Designing a nanobody against a putative quinol monooxygenase from Phaeobacter

How can a binder cover hydrophobic side chains that lie among charged ones, when burying a charge without a partner is costly? This site on a putative quinol monooxygenase from Phaeobacter poses that problem, mixing leucine, methionine and phenylalanines with several glutamates.

The target sequence, possibly one domain of the protein: MQEAIIVTIKPIRETREAIISMLKEMIRKTQDFPGCLTARFLDSQDRKELVIFQVWDSSEALEAYLTWRAERGDFMQINDYIEEEQVFRTYSVLV

The starting nanobody: QVQLQESGGGLVQAGGSLRLSCAASGSTLVPISMDWDRQAPGKQRELVATIKNRNRTKYADSVKGRFTISRDNAKNTVYLQMNSLKPEDTAVYYCNAKVQDFRNVPTRYWGQGTQVTVSS

In silico complex, binder last:
Amino acid sequence: MQEAIIVTIKPIRETREAIISMLKEMIRKTQDFPGCLTARFLDSQDRKELVIFQVWDSSEALEAYLTWRAERGDFMQINDYIEEEQVFRTYSVLV
Amino acid sequence: QVQLQESGGGLVQAGGSLRLSCAASGSTLVPISMDWDRQAPGKQRELVATIKNRNRTKYADSVKGRFTISRDNAKNTVYLQMNSLKPEDTAVYYCNAKVQDFRNVPTRYWGQGTQVTVSS
């Protein structure tokens, strides 16, 4: 069953461009990770919120990807650039 | 799964100091906060100190100015420096972590607790 993940980030104003540049590079690599069907990186209209939206062909593929990111320390690195901790939410894809 | 191990508790005279440590092991997902809580006999557990990303801290009024929470991310360890201890600080101190699990709502993990006893 396909699974989606939405990650919401509130960037620190002073380093907003740095985290955007970092996440663009990371998401480009995500698009090539085994089982990734879609990975998009979105900015809110008021520029106060960043959203990562991804669809995976299985929950196992998503878990492998997230484990790989966690073991690299990528989530800890991101936490230095954000106001509050990242918010993760997973969903089963219905259509 | 996250496991937390406290150390550094003990008996100390009033006015003294102790430093508690809490080492985290197991899955190192995205921590939201690391907290110290305490529970004295017959009392409700209370939050003592919390530390979030970028070393944002918060303290109970009863310990503000005397206690300092800190962390060492390289060692996955959180500390509570307790100065100017008073008999009313006597309690079991619990380390706990709120962790974002990718599949579930955030989950809180607790250590076993360490006894701090302050004699007059």
């Amino acid at each position: 069953m396909q699974e989606a993940i939405i990650v919401t980030i509130k960037p620190i104003r002073e380093t907003r461009e740095a985290i955007i540049s970092m996440l663009k590079e990371m998401i480009r690599k995500t698009q090539d990770f085994p089982g990734c069907l879609t990975a998009r990186f979105l900015d809110s209209q008021d520029r106060k919120e960043l959203v990562i939206f991804q669809v995976w062909d299985s929950s196992e593929a998503l878990e492998a990807y997230l484990t790989w990111r966690a073991e690299r320390g990528d989530f800890m690195q991101i936490n230095d650039y954000i106001e509050e901790e990242q918010v993760f939410r997973t969903y089963s894809v219905l259509v | 799964q996250v496991q937390l191990q406290e150390s550094g508790g003990g008996l100390v005279q009033a006015g003294g100091s102790l430093r508690l440590s809490c080492a985290a092991s197991g899955s190192t997902l995205v921590p939201i906060s690391m907290d110290w809580d305490r529970q004295a006999p017959g009392k409700q557990r209370e939050l003592v100190a919390t530390i979030k990303n970028r070393n944002r801290t918060k303290y109970a009024d009863s310990v503000k100015g005397r206690f300092t929470i800190s962390r060492d991310n390289a060692k996955n360890t959180v500390y509570l420096q307790m100065n100017s201890l008073k008999p009313e600080d006597t309690a079991v101190y619990y380390c706990n972590a709120k962790v974002q699990d990718f599949r579930n709502v955030p989950t809180r993990y607790w250590g076993q607790g360490t006894q701090v006893t302050v004699s007059s």

Numbering is sequential along each chain and follows no antibody scheme. Initially, the binder's CDR1 meets target Phe75, Met76, Glu85 and Phe88, CDR2 lies along the stretch from Asn79 to Glu85, and CDR3 reaches Leu66 and Phe88. All structures and outcomes here are computed predictions, untested by experiment. Each variant changes the incumbent, the best binder design so far.

What does R56F do in CDR2? It is predicted to impair binding and is dropped. Binder Arg56 hydrogen-bonds to the backbone of target Glu83, which a phenyl ring cannot do. That loss may matter, but the variant cannot be placed reliably on the target.

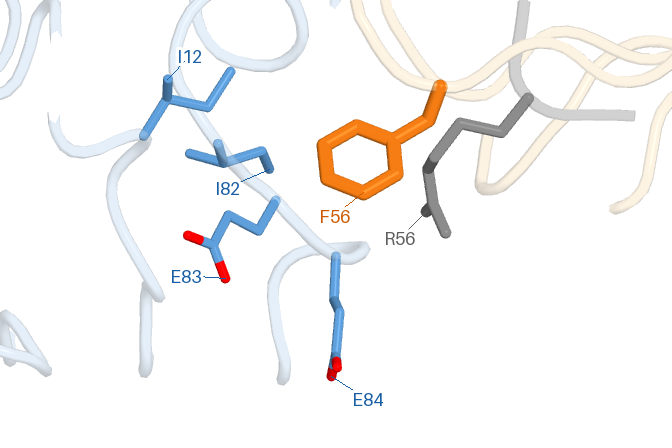
R56F near target Ile12, Ile82, Glu83 and Glu84, with the old side chain gray, the new one orange and target residues blue. Dashes in these pictures mark polar contacts in a single prediction; some don't hold up in repeat predictions, and the text doesn't count them.

How does L29F in CDR1 fare? Predicted binding is essentially unchanged, so the incumbent stays. Binder Leu29 has no consistent contact, while phenylalanine rests against target Leu66. An added contact need not bring an advantage.

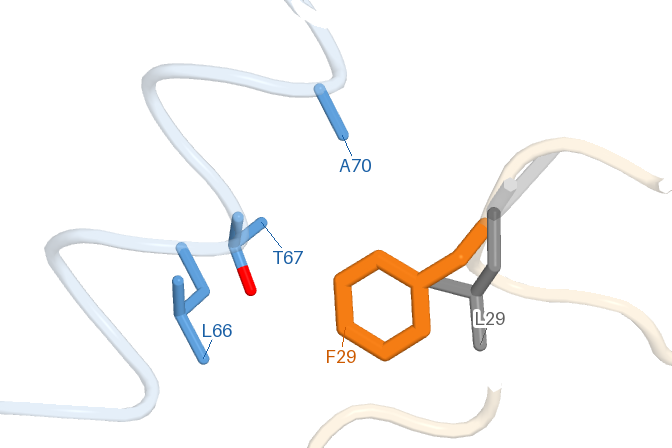
L29F with target Leu66, Thr67 and Ala70.

What about T28I, next door? The calculation favors it, and it becomes the incumbent. Threonine and the more hydrophobic isoleucine both merely graze target Ala70, so the contacts do not explain the gain.

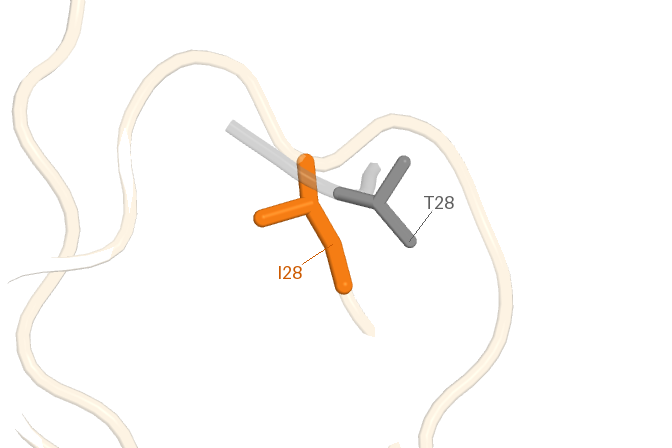
Close-up of T28I.

What follows from Q100R in CDR3? Predicted binding is improved, and the change is kept. Binder Gln100 packs against target Phe88 and hydrogen-bonds to its backbone, whereas arginine only brushes Glu85 and Gln86. Elsewhere, CDR1 gains packing against target Met76, Asn79 and Glu85, while CDR2 loses contacts with Glu85. The benefit may come from this resettling, or from placing positive charge near an acidic loop.

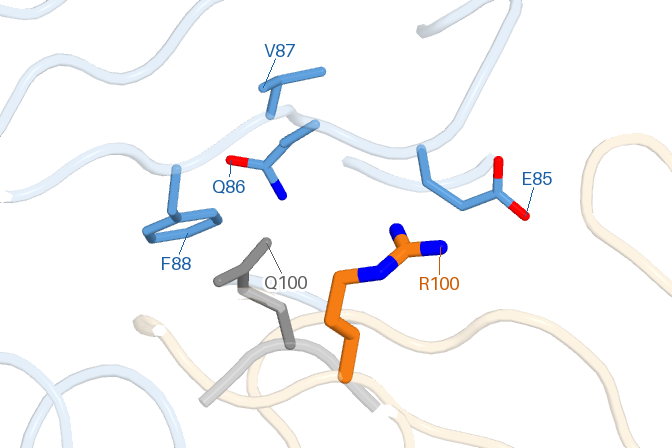
Q100R with target Glu85, Gln86, Val87 and Phe88.

How do L29F and P31I fare together? The pair is predicted to improve binding and is carried forward. Binder Phe29 covers target Leu66, Ala70 and Phe75, as leucine does by now. Binder Ile31 retains proline's contact with target Met76 but not Asn79. Binder Ser27 gains a hydrogen bond to target Glu71 and Arg54 a salt bridge to Glu83, while Asn53 loses its bonds to the target backbone. Fuller hydrophobic coverage or release of proline's backbone constraint could help, but neither change is isolated in this background.

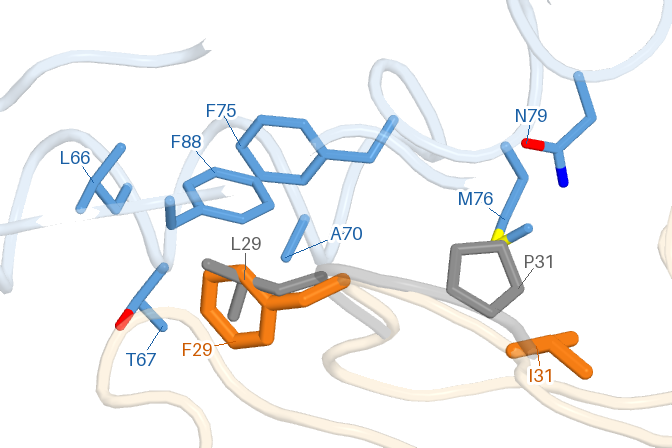
L29F and P31I with target Leu66, Ala70, Phe75, Met76 and Asn79.

Does N53S in CDR2 matter? The calculation finds little difference, and the incumbent stands. Binder Asn53 lies against target Glu84, while the shorter serine only skims Glu83 through Glu85, suggesting that this packing contributes little.

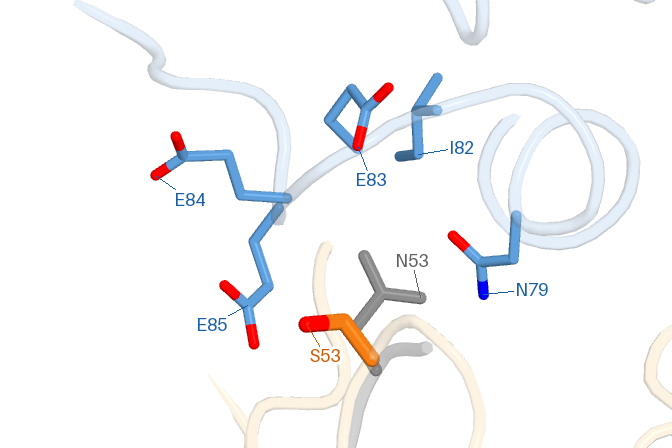
N53S with target Asn79 and Ile82 through Glu85.

What happens with V30L and R103S? Predicted binding is greatly reduced, and both are discarded. Binder Val30 sits against target Glu85, Gln86 and Phe88, but leucine meets Phe75 instead. Serine forfeits binder Arg103's salt bridge to target Glu3 and hydrogen bond to Thr90. The nanobody shifts, and its Ile28 and Ile31 leave target Met76. Extra bulk, lost charge pairing or both could be responsible.

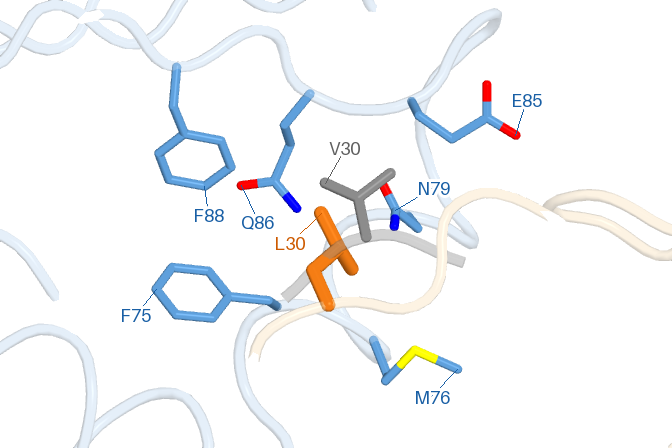
V30L with target Phe75, Glu85, Gln86 and Phe88.

How does F29I combined with F102L compare? It is strongly disfavored and set aside. Binder Ile29 keeps target Leu66 and Phe75 and trades Ala70 for Phe88. In CDR3, Phe102 spans target Glu63, Leu66, Phe88 and Thr90, while leucine reaches only Leu66. Losing that broad ring is a plausible cause, though this variant cannot separate the two changes.

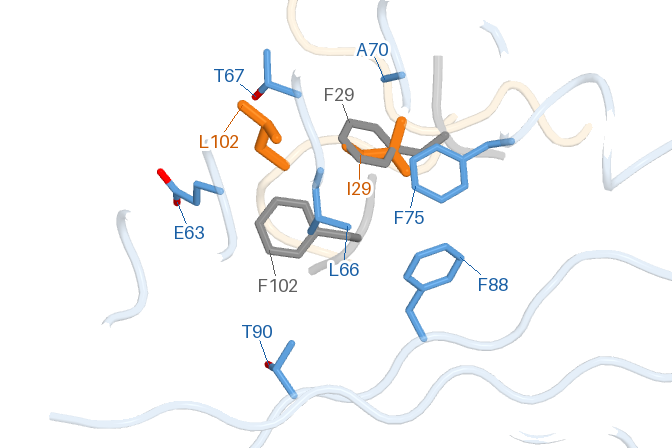
F29I and F102L with target Glu63, Leu66, Ala70, Phe75, Phe88 and Thr90.

And R100Y with F102L? This pair is predicted to impair binding severely, so the incumbent remains. Binder Arg100, by now hydrogen-bonded to the backbone of target Gln86, gives way to a tyrosine lying against Val87 and Phe88. Binder Leu102 touches target Glu63 and Leu66 and bonds through its backbone to Thr90, but lacks the ring's packing against Phe88 and Thr90. The binder moves, losing CDR1 contacts with target Glu71 and Met76, which may outweigh the new interactions.

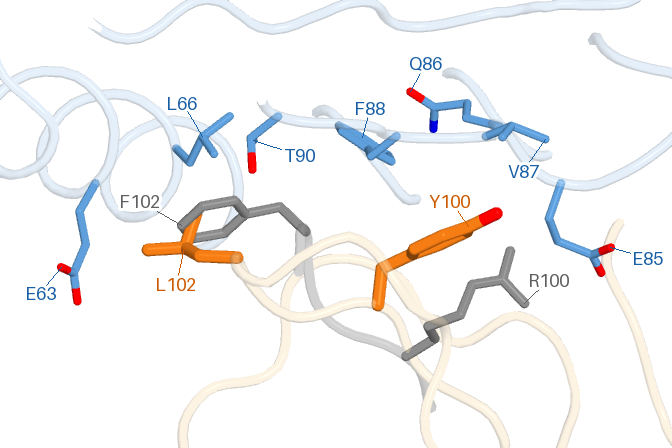
R100Y and F102L with target Glu63, Leu66, Gln86, Val87, Phe88 and Thr90.

What do N53R and F102W do? Predicted binding stays about level, and neither is adopted. Where binder Asn53 only meets target Glu84, arginine adds hydrogen bonds to Asn79 and Ile82 and a salt bridge to Glu85. Binder Trp102 keeps the phenylalanine's partners except target Thr90, and binder Arg103 switches its salt bridge from target Glu3 to Glu63. The changes may each be neutral, or they may cancel.

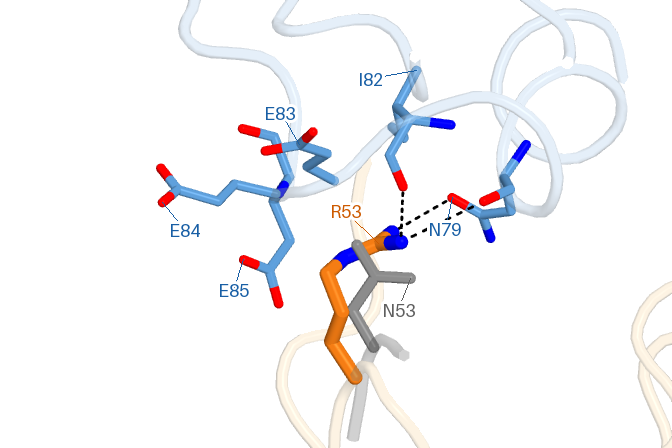
N53R with target Asn79 and Ile82 through Glu85.

What is the effect of I32L with P106E? The calculation favors the pair, making it the incumbent. Binder Leu32 settles against target Glu85, which isoleucine hardly reaches, and binder Phe29 gains contact with target Phe88. Position 106 in CDR3 has no consistent contact before or after. A closer CDR1 fit seems plausible, although an indirect effect of the new glutamate cannot be excluded.

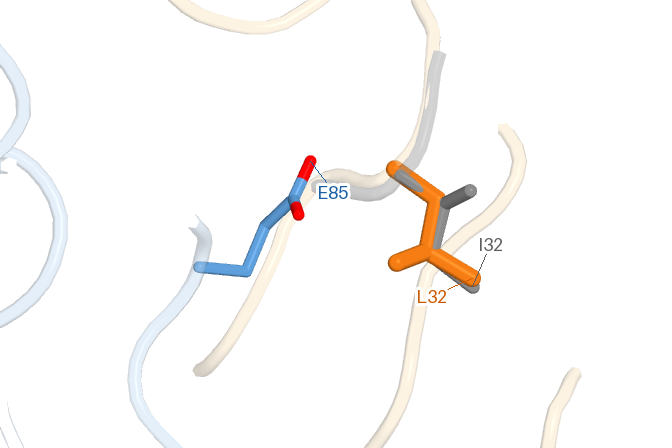
I32L with target Glu85.

How do G26Y and R103Y fare? Predicted binding falls sharply, and neither is kept. Binder Gly26 lies just within reach of target Ala70 and Glu71, and binder Arg103 bonds to target Glu3 and Thr90. The variant has no dependable modelled placement, so crowding at 26 and loss of charge at 103 remain conjectures.

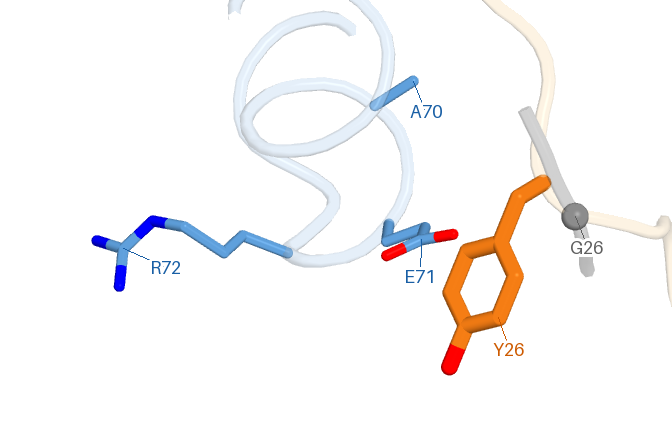
G26Y with target Ala70, Glu71 and Arg72.

What does F102S do alone? It is heavily disfavored and rejected. The binder's ring covers target Glu63, Leu66, Phe88 and Thr90, whereas serine scarcely reaches Leu66 and Phe88. A small polar group presumably leaves this patch between helix and strand uncovered.

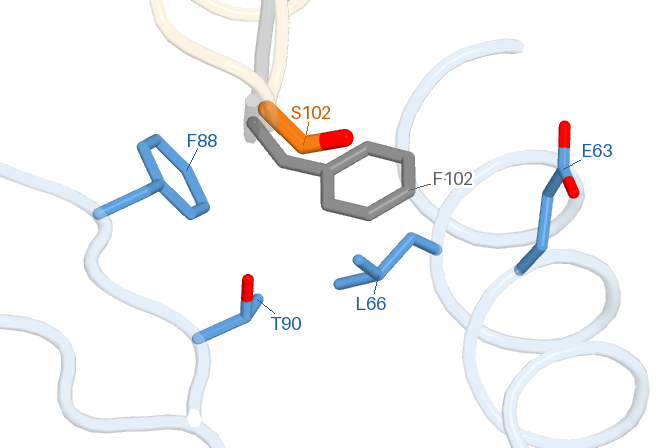
F102S with target Glu63, Leu66, Phe88 and Thr90.

Does I28V make a difference? Predicted binding is about the same, so isoleucine stays. Both side chains contact target Met76, suggesting that a smaller branched hydrophobic residue suffices.

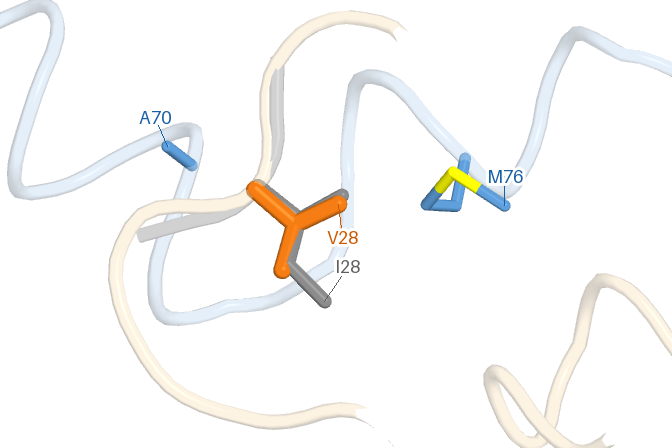
I28V with target Ala70 and Met76.

What about F102L by itself? Predicted binding is greatly reduced, and phenylalanine is retained. Of the ring's target partners, leucine keeps only Leu66, and binder Phe29 and Arg103 lose target Phe88 and Glu3, respectively. Hydrophobicity alone appears insufficient at 102, and this change could account for much of the loss in both earlier pairs containing it.

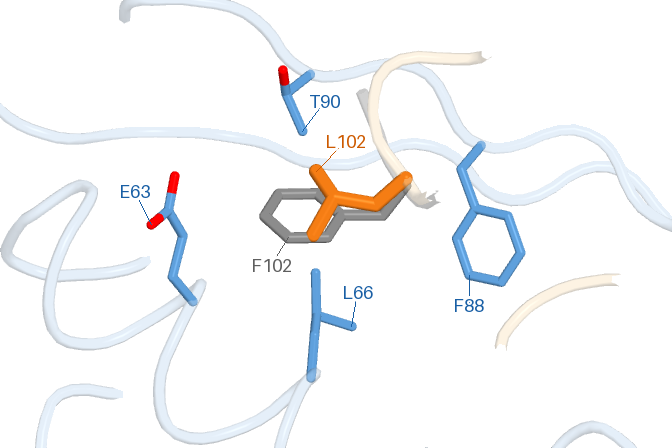
F102L with target Glu63, Leu66, Phe88 and Thr90.

What comes of S27R with N53H? The pair is predicted to improve binding and is adopted. Binder position 27 exchanges a hydrogen bond to target Glu71 for a hydrogen bond and packing with Thr67. Binder His53 extends asparagine's contact with target Glu84 to Asn79, Ile82 and Glu85, and hydrogen-bonds to the Ile82 backbone. Either change may help, but Arg53 also adds contacts here without a net gain in its pair, so histidine cannot simply take the credit.

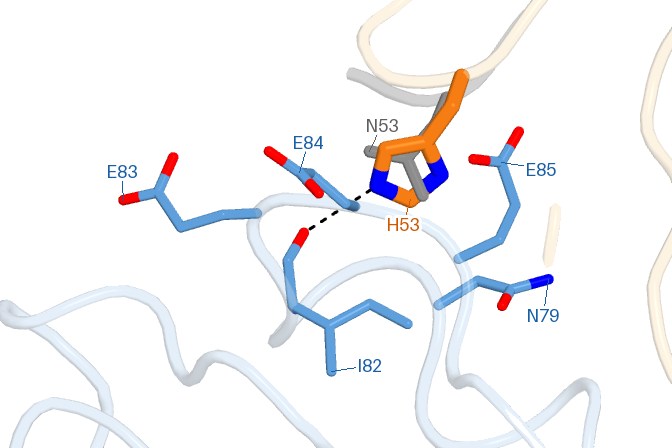
N53H with target Asn79 and Ile82 through Glu85.

This last variant is the best overall, with predicted binding far better than the start and a confidently modelled interface. It carries S27R, T28I, L29F, P31I, I32L, N53H, Q100R and P106E.

Its sequence: QVQLQESGGGLVQAGGSLRLSCAASGRIFVILSMDWDRQAPGKQRELVATIKHRNRTKYADSVKGRFTISRDNAKNTVYLQMNSLKPEDTAVYYCNAKVRDFRNVETRYWGQGTQVTVSS

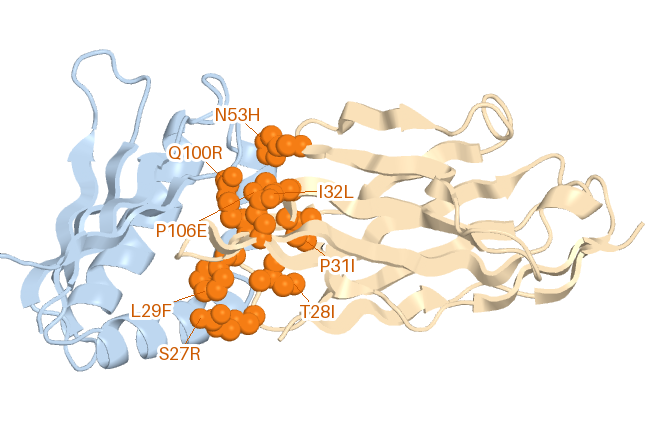
The final complex, with the target pale blue, the binder pale orange and side chains that differ from the start as orange spheres.

What, then, does this target want? The predictions most clearly favor an aromatic ring at binder position 102, spanning target Glu63, Leu66, Phe88 and Thr90. Phenylalanine serves, and tryptophan appears tolerated in the one pairing tried. They also favor a hydrophobic CDR1, with isoleucine or valine at 28 and isoleucine at 31 against target Met76, Phe29 over target Leu66, Phe75 and Phe88, and Val30 and Leu32 beside target Glu85. Much of that evidence comes from paired changes.

Around this core, the favored design supplies polar partners: binder Arg27 for target Thr67, His53 for the Ile82 backbone, Arg54 for Glu83, and Arg103 for Glu3 and Thr90. Arginine is also preferred to glutamine at binder position 100, while position 53 seems permissive. The predictions argue against leucine or serine at 102 and phenylalanine at 56. Less certainly, because those changes come only in pairs, they argue against enlarging binder Gly26 or Val30 and against removing Arg103.